Interviewer: What surface does the binder cover on this target, a bacterial gamma carbonic anhydrase family protein? The sequences are these.

Target: MPQIEPRIHPSVFVAEGAVIRGDVEIGAESSIWFGVVIRGDVDVVRIGERTNVQDGVIIHVSKGFPVHIGNNVTIGHGAVVHGATVEDGALIAIRATVLDGAHIGAGAMVGAGALVPPGMHVPPGTLALGVPARIVGPLDDAKKAYLKHAAEAYIRHAREYREGKW

Starting binder: GASEAREAQRAELREFAKDVFKIMLSKLAKELGLTREEKRELASEFREKMERGEFVESGDFEEAFMALEAFVRDFRERIEERQRQ

Backbone model:
């Protein structure tokens, strides 16, 4: 296949040790942290604006299962997003796994260590937990506050790293 | 420099912790019917932990949130035990 170079907005922080290859687009003010691997080889990876992809996250695709991650999304340390859609404002917590064809609705949360099986839909604003994940109900206000603060804080934290403050 | 950035991040985490704690306290108070004294007790414990740097030492919002959940869960268990006795 012809080599396709990632298109990464100049404002994006890309940490040392991150590997980004193939048909990948990343929007403004997003951040890609240490040890991240993103491969858009057999299909595309699209990541929106102000989205943080934390340390050690793996993002990959299968043919017919691209990755679409929206704006203001938080992908927690060591999570795996494989061939799935994650809508705006959602949070994928530490070590969670989201598999081919899954759809994580806007402002939804996938809990730490959860496994979202292929094709599962997590409705907007809801919490999914467990292995395999189940919808446990709407997010409470404390979790909504957490999602908002986390996304906003990573924009500032990434800027500080780019400016050499750490 | 790094010292200033670290302090700014800690301040941000403190504001986060205060915001989320207010929400959690309000919910717990309603669910368990906390007395004024019990609400004061929880708030005092939160304040003491914040003064010791708890909830913010990790530097990470998810860890801070998990610590807050654990703290409030522990307090809930203590109140529920008192209500049984």

Designer: It lies along the target's last helix, roughly Asp141 to Glu160, and reaches the tail at Trp166 and a nearby loop at Ile94. The binder, an 85-residue miniprotein, meets this surface with its first and third helices. All structures and outcomes here are computed, not measured.

Interviewer: Each step changes the incumbent, the best design so far. What happens with proline in place of the binder's Phe61?

Designer: Predicted affinity falls steeply. Phe61, in the third helix, rests against the target's His149 and Ala153, and with proline no reliable binding arrangement emerges. Proline lacks the backbone hydrogen that helices use for hydrogen bonding, so it may disturb the helix as well as removing the ring.

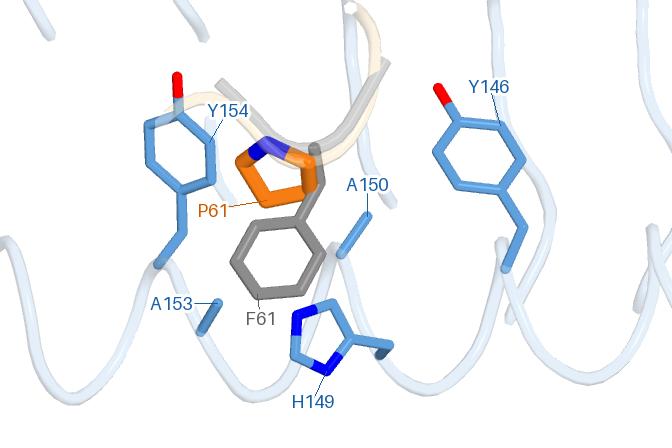
Proline in place of Phe61 near the target's His149 and Ala153, with the old side chain gray, the new one orange and target residues blue. Each close-up shows one of several predicted models, with close polar atoms joined by dashes; only those that persist from model to model count as bonds in the text.

Interviewer: And valine in place of Glu62, next door?

Designer: That is a far poorer predicted binder, again with an uncertain placement. Glu62 lies against the target's Ile94 and Tyr146. Valine is shorter, uncharged and less suited to helices, and any of those differences could matter. The starting design stays.

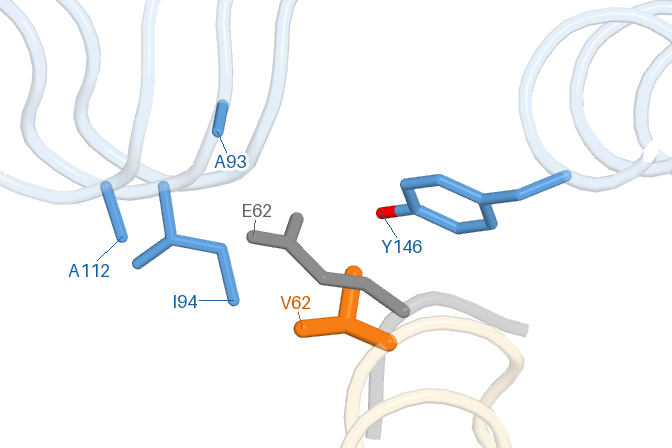
Valine in place of Glu62, with the target's Ala93, Ile94 and Tyr146.

Interviewer: What about arginine in place of Gln9, in the first helix?

Designer: It ranks higher and becomes the incumbent. Glutamine touches the target's Trp166, while arginine touches both Trp166 and His157. Its longer chain and flat, charged tip suit aromatic neighbors, which probably explains the gain.

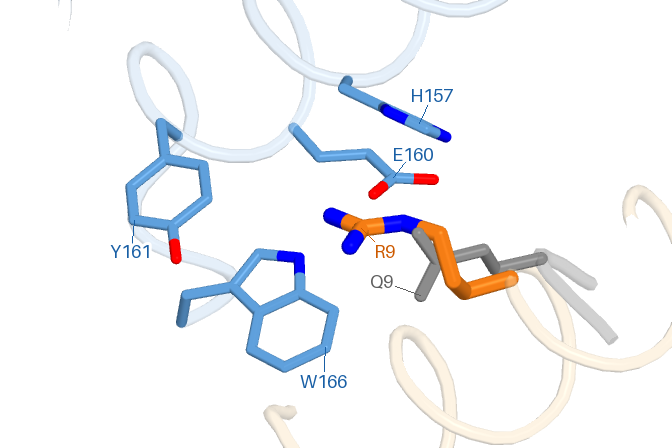
Arginine in place of Gln9, with the target's His157, Glu160 and Trp166.

Interviewer: Alanine in place of Glu4?

Designer: Predicted affinity holds about level. Neither side chain makes a lasting contact with the target from this spot early in the first helix, so the interface has little to gain or lose. Glu4 stays.

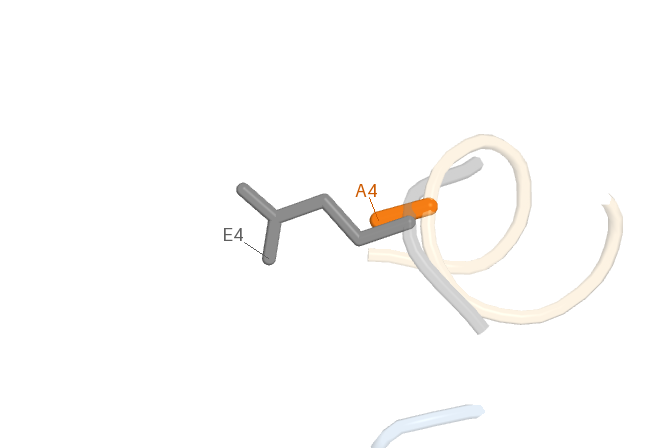
Alanine in place of Glu4, with no target residue close enough to draw.

Interviewer: How does tyrosine in place of Phe65 fare?

Designer: It ranks lower and is dropped. Both rings sit against the target's Ala142, Lys143 and Tyr146, but other contacts disappear: the binder's Arg9 leaves Trp166, its Phe61 leaves His157, and its loop residue Asp60 loses a hydrogen bond to His77. The added hydroxyl may shift how this particular design sits.

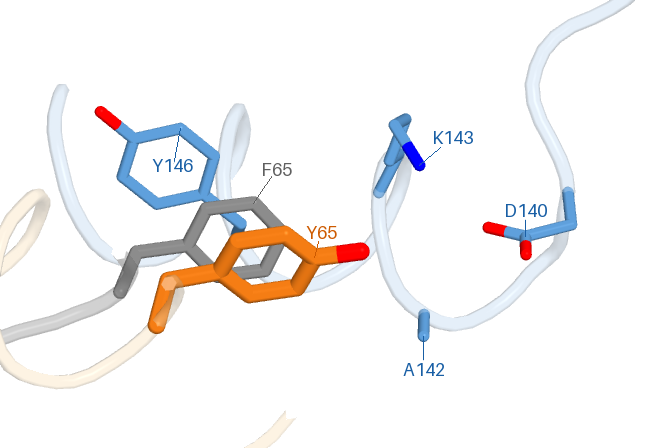
Tyrosine in place of Phe65, with the target's Ala142, Lys143 and Tyr146.

Interviewer: Back in the first helix, what does leucine in place of Ala5 do?

Designer: Predicted affinity rises, and this is the new incumbent. Alanine reaches only the target's Trp166, whereas leucine also meets Lys165. A larger nonpolar side chain plausibly covers more of the tryptophan ring and the lysine's carbon chain. Elsewhere, the binder's Arg9 gains a salt bridge to the target's Glu160, though its Phe61 loses touch with His157.

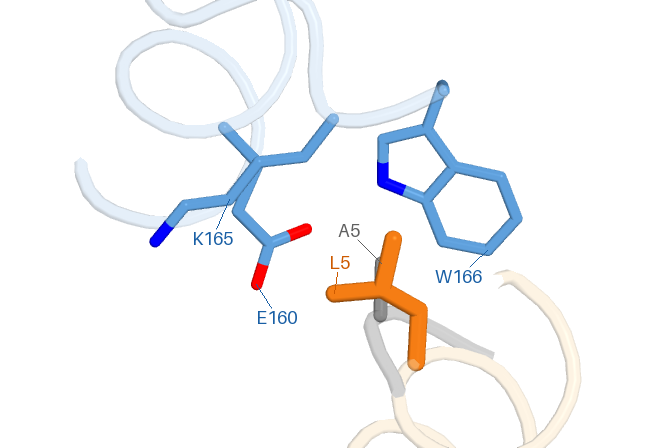
Leucine in place of Ala5, with the target's Glu160, Lys165 and Trp166.

Interviewer: Suppose histidine goes in place of Phe16.

Designer: The result is a poorer predicted binder, so Phe16 stays. From the first helix, both rings contact the target's Tyr146 and His149. Histidine even adds a hydrogen bond to His149, and the binder's Asp19 settles against that residue too. I infer that these gains don't repay the loss of a larger, less polar ring.

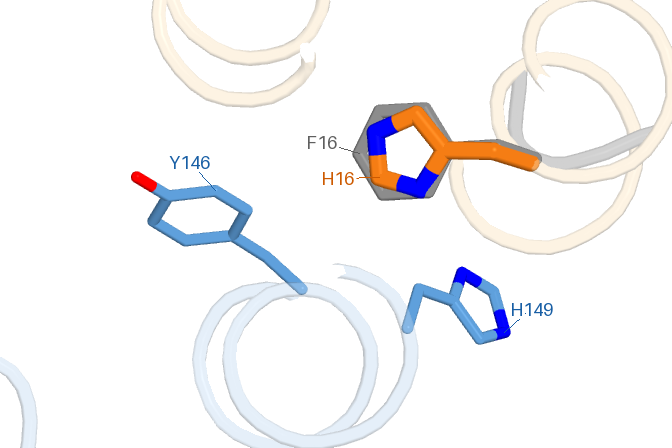
Histidine in place of Phe16, with the target's Tyr146 and His149.

Interviewer: And arginine in place of Phe65?

Designer: It ranks far lower and is discarded. Phenylalanine fits against the target's Ala142, Lys143 and Tyr146, but with arginine the binder has no dependable position. A positive charge beside Lys143, on a patch that otherwise offers nonpolar contact, is a likely cause.

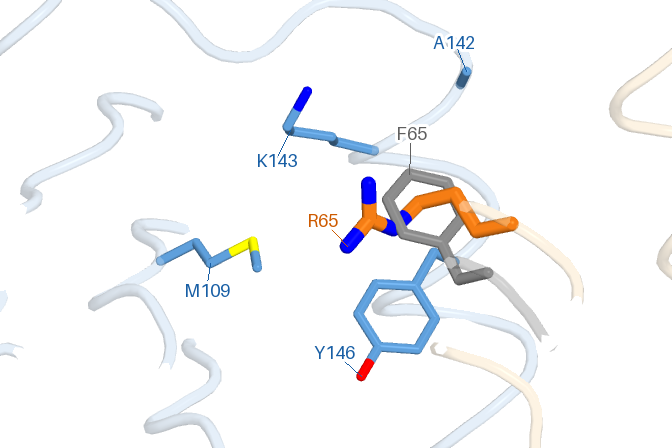
Arginine in place of Phe65, with the target's Ala142, Lys143 and Tyr146.

Interviewer: What follows from glutamate in place of Leu5?

Designer: Predicted affinity falls sharply, so leucine remains. Glutamate still touches the target's Lys165 and Trp166, but it also presses against Glu160, bringing negative charges together. That repulsion probably outweighs what is gained elsewhere, where the binder's Phe61 meets Ala150 and its Glu62 hydrogen-bonds to Tyr146.

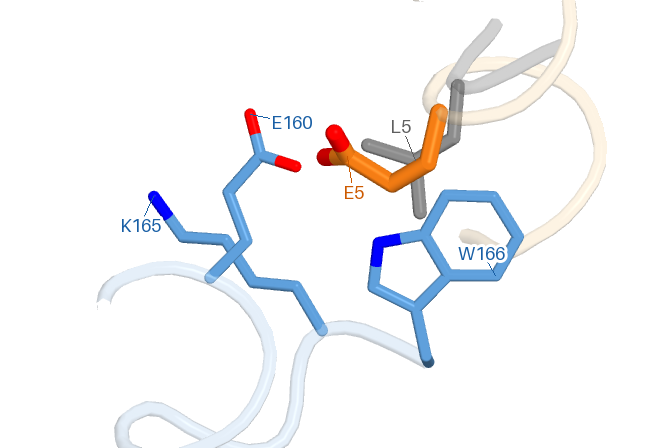
Glutamate in place of Leu5, with the target's Glu160, Lys165 and Trp166.

Interviewer: How about isoleucine in place of Phe61?

Designer: This is a better predicted binder, and it takes over as incumbent. Isoleucine keeps the contact with the target's His149 and trades Ala153 for Ala150. The binder's Glu12 also comes to rest on Arg156, while its Glu62 leaves Ala93. A compact hydrophobic side chain may fit this alanine-rich stretch better than a ring, provided it can sit in a helix, which proline does poorly.

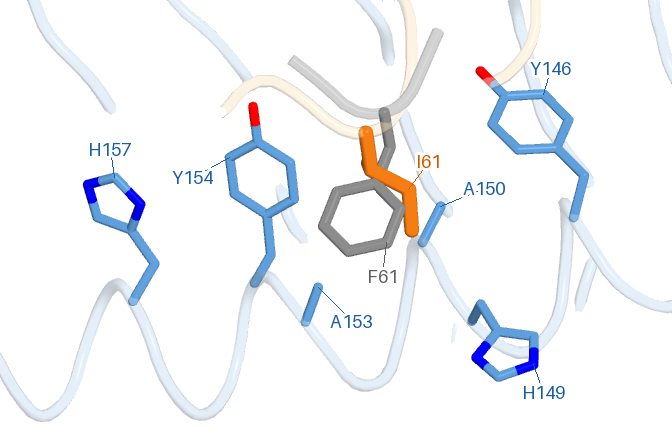
Isoleucine in place of Phe61, with the target's His149, Ala150 and Ala153.

Interviewer: What if histidine in place of Lys27 comes together with leucine in place of Phe65?

Designer: The pair ranks far lower, and neither change is kept. Lys27, in the first helix, forms a salt bridge with the target's Asp140, and Phe65 covers Ala142, Lys143 and Tyr146. The variant has no trustworthy placement. Histidine is mostly uncharged and leucine has no ring, but I can't divide the blame between them.

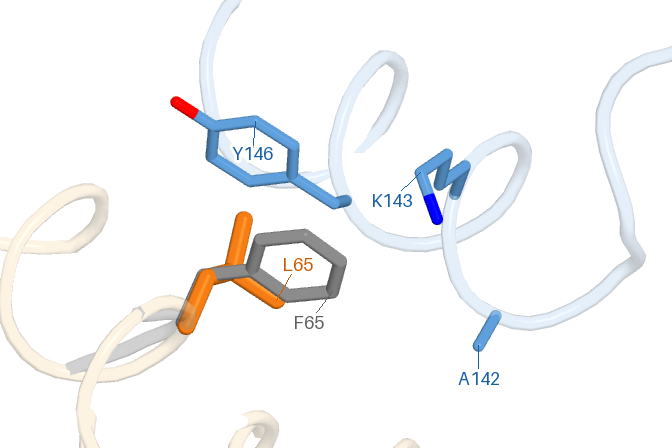
Leucine in place of Phe65, laid onto the earlier design's pose, with the target's Ala142, Lys143 and Tyr146.

Interviewer: And leucine in place of Ile23, along with isoleucine in place of Glu63?

Designer: Together they raise predicted affinity, and both enter the incumbent. In the first helix, Leu23 meets the target's Asp141 and Ala142, just as isoleucine does. In the third, Glu63 has no persistent contact and Ile63 only grazes the target's Ile94. The binder's Glu62 also regains Ala93. These small differences don't clearly explain the gain, and neither change can take the credit alone.

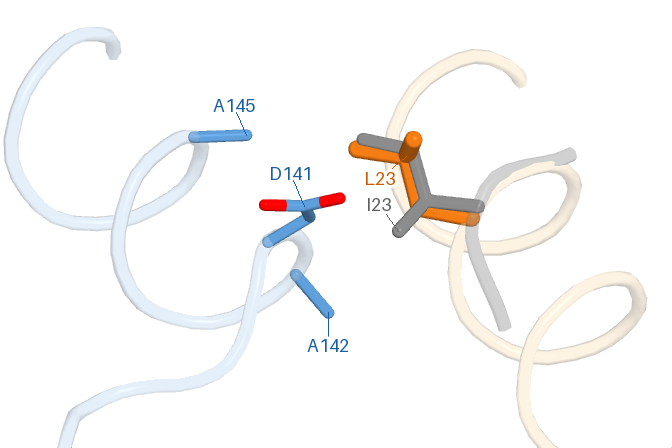
Leucine in place of Ile23, with the target's Asp141, Ala142 and Ala145.

Interviewer: What comes of glycine in place of Lys27, combined with tyrosine in place of Phe65?

Designer: The design ranks about the same, so the incumbent stands. Glycine gives up the salt bridge to the target's Asp140, and tyrosine keeps Tyr146 but loses Ala142 and Lys143. The contacts don't explain why this costs so little. Tyrosine alone ranks lower in an earlier design, so its effect may depend on the surrounding sequence, and the salt bridge appears dispensable in this combination.

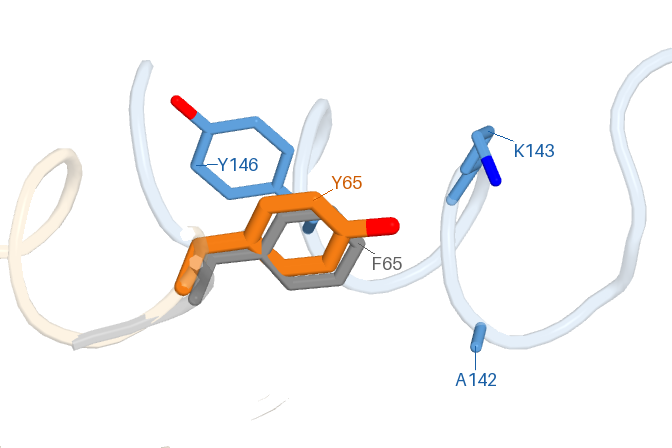
Tyrosine in place of Phe65, with the target's Ala142, Lys143 and Tyr146.

Interviewer: Proline in place of Ala2?

Designer: Predicted affinity is essentially unchanged, and alanine stays. Ala2 has a backbone hydrogen bond to the target's Lys165 in the starting design, but no stable contact in the incumbent, and proline makes none either. Proline is generally tolerated at the start of a helix, where its missing backbone hydrogen isn't needed.

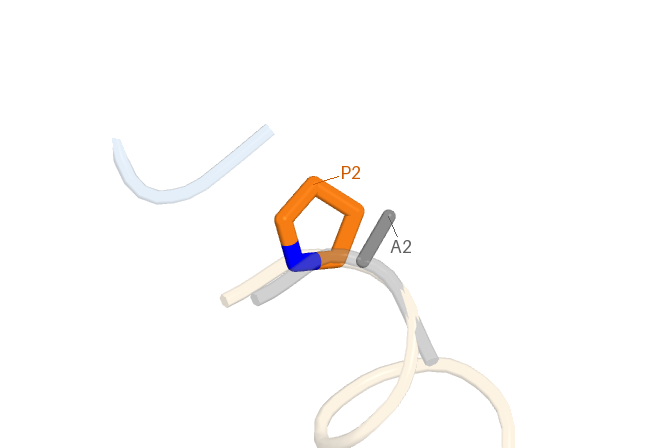
Proline in place of Ala2, with no target residue close enough to draw.

Interviewer: What does leucine in place of Phe16 give?

Designer: A poorer predicted binder, which is set aside. Leucine still touches the target's His149 but no longer reaches Tyr146. Being hydrophobic is apparently not enough here, and the broad ring seems to matter for spanning both residues.

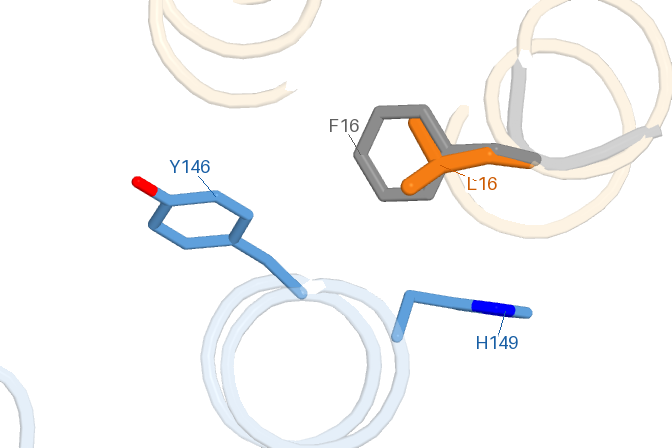
Leucine in place of Phe16, with the target's Tyr146 and His149.

Interviewer: And alanine in place of Phe16?

Designer: That ranks lower too, so phenylalanine remains. Alanine likewise keeps only the target's His149. The binder's Val20 picks up Ala145 and its Glu62 hydrogen-bonds to the target's Gln54, but its Arg6 leaves Trp166, Glu62 leaves Ala93, and Glu12 loses a hydrogen bond to His157. Removing the ring probably lets the binder shift.

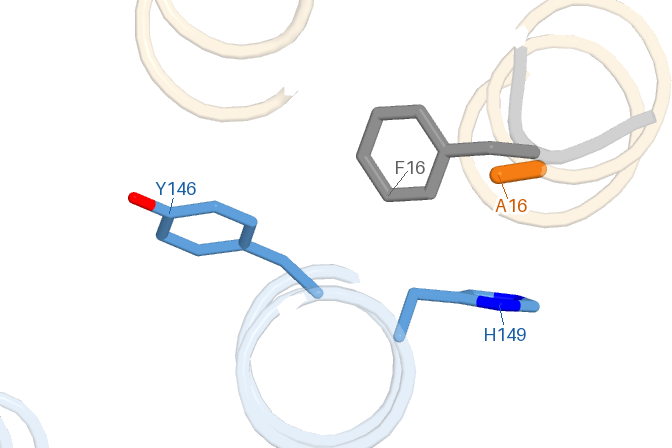
Alanine in place of Phe16, with the target's Tyr146 and His149.

Interviewer: Which design is best overall?

Designer: The one carrying Leu5, Arg9, Leu23, Ile61 and Ile63. It ranks far higher than the start, and its interface is predicted with confidence.

Final binder: GASELREARRAELREFAKDVFKLMLSKLAKELGLTREEKRELASEFREKMERGEFVESGDIEIAFMALEAFVRDFRERIEERQRQ

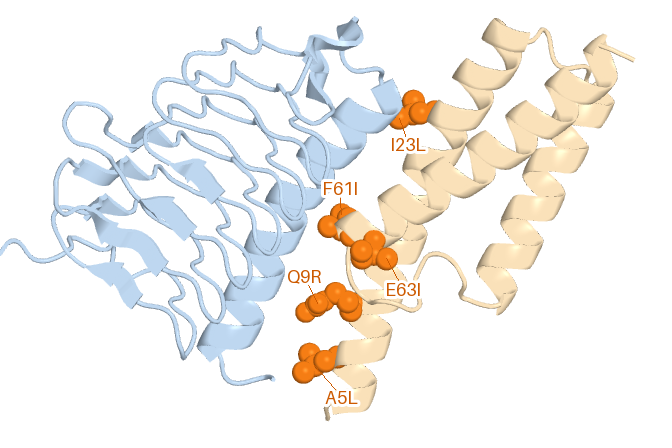
The whole final complex, with the target pale blue, the binder pale orange and the side chains that differ from the start as orange spheres.

Interviewer: So what does this target want from a binder?

Designer: The predictions favor a hydrophobic center along the target's last helix. On the binder, that means phenylalanine at 16 across the target's Tyr146 and His149, compact isoleucine at 61 against His149 and Ala150, and an aromatic ring at 65, most dependably phenylalanine, over Ala142, Lys143 and Tyr146. The binder's Leu23 and Met24 extend the cover over Ala142, although Leu23 is supported only together with Ile63. Glutamate is favored over valine at 62, where it meets the target's Ala93, Ile94 and Tyr146.

Toward the target's tail, the predictions favor nonpolar leucine at 5, against Lys165 and Trp166, and long, positive arginine at 9, reaching His157 and Glu160. Around the edges, the binder's Glu12, Lys27 and Glu69 pair with the target's Arg156, Asp140 and Lys143, and its Asp19 and Asp60 hydrogen-bond to His149 and His77, though no step isolates their worth. Positions 2 and 4 look permissive.

The things to avoid, by these predictions, are proline inside the third helix, a smaller or more polar side chain at 16, and like charges facing each other, as with glutamate at 5 near the target's Glu160 or, probably, arginine at 65 beside its Lys143.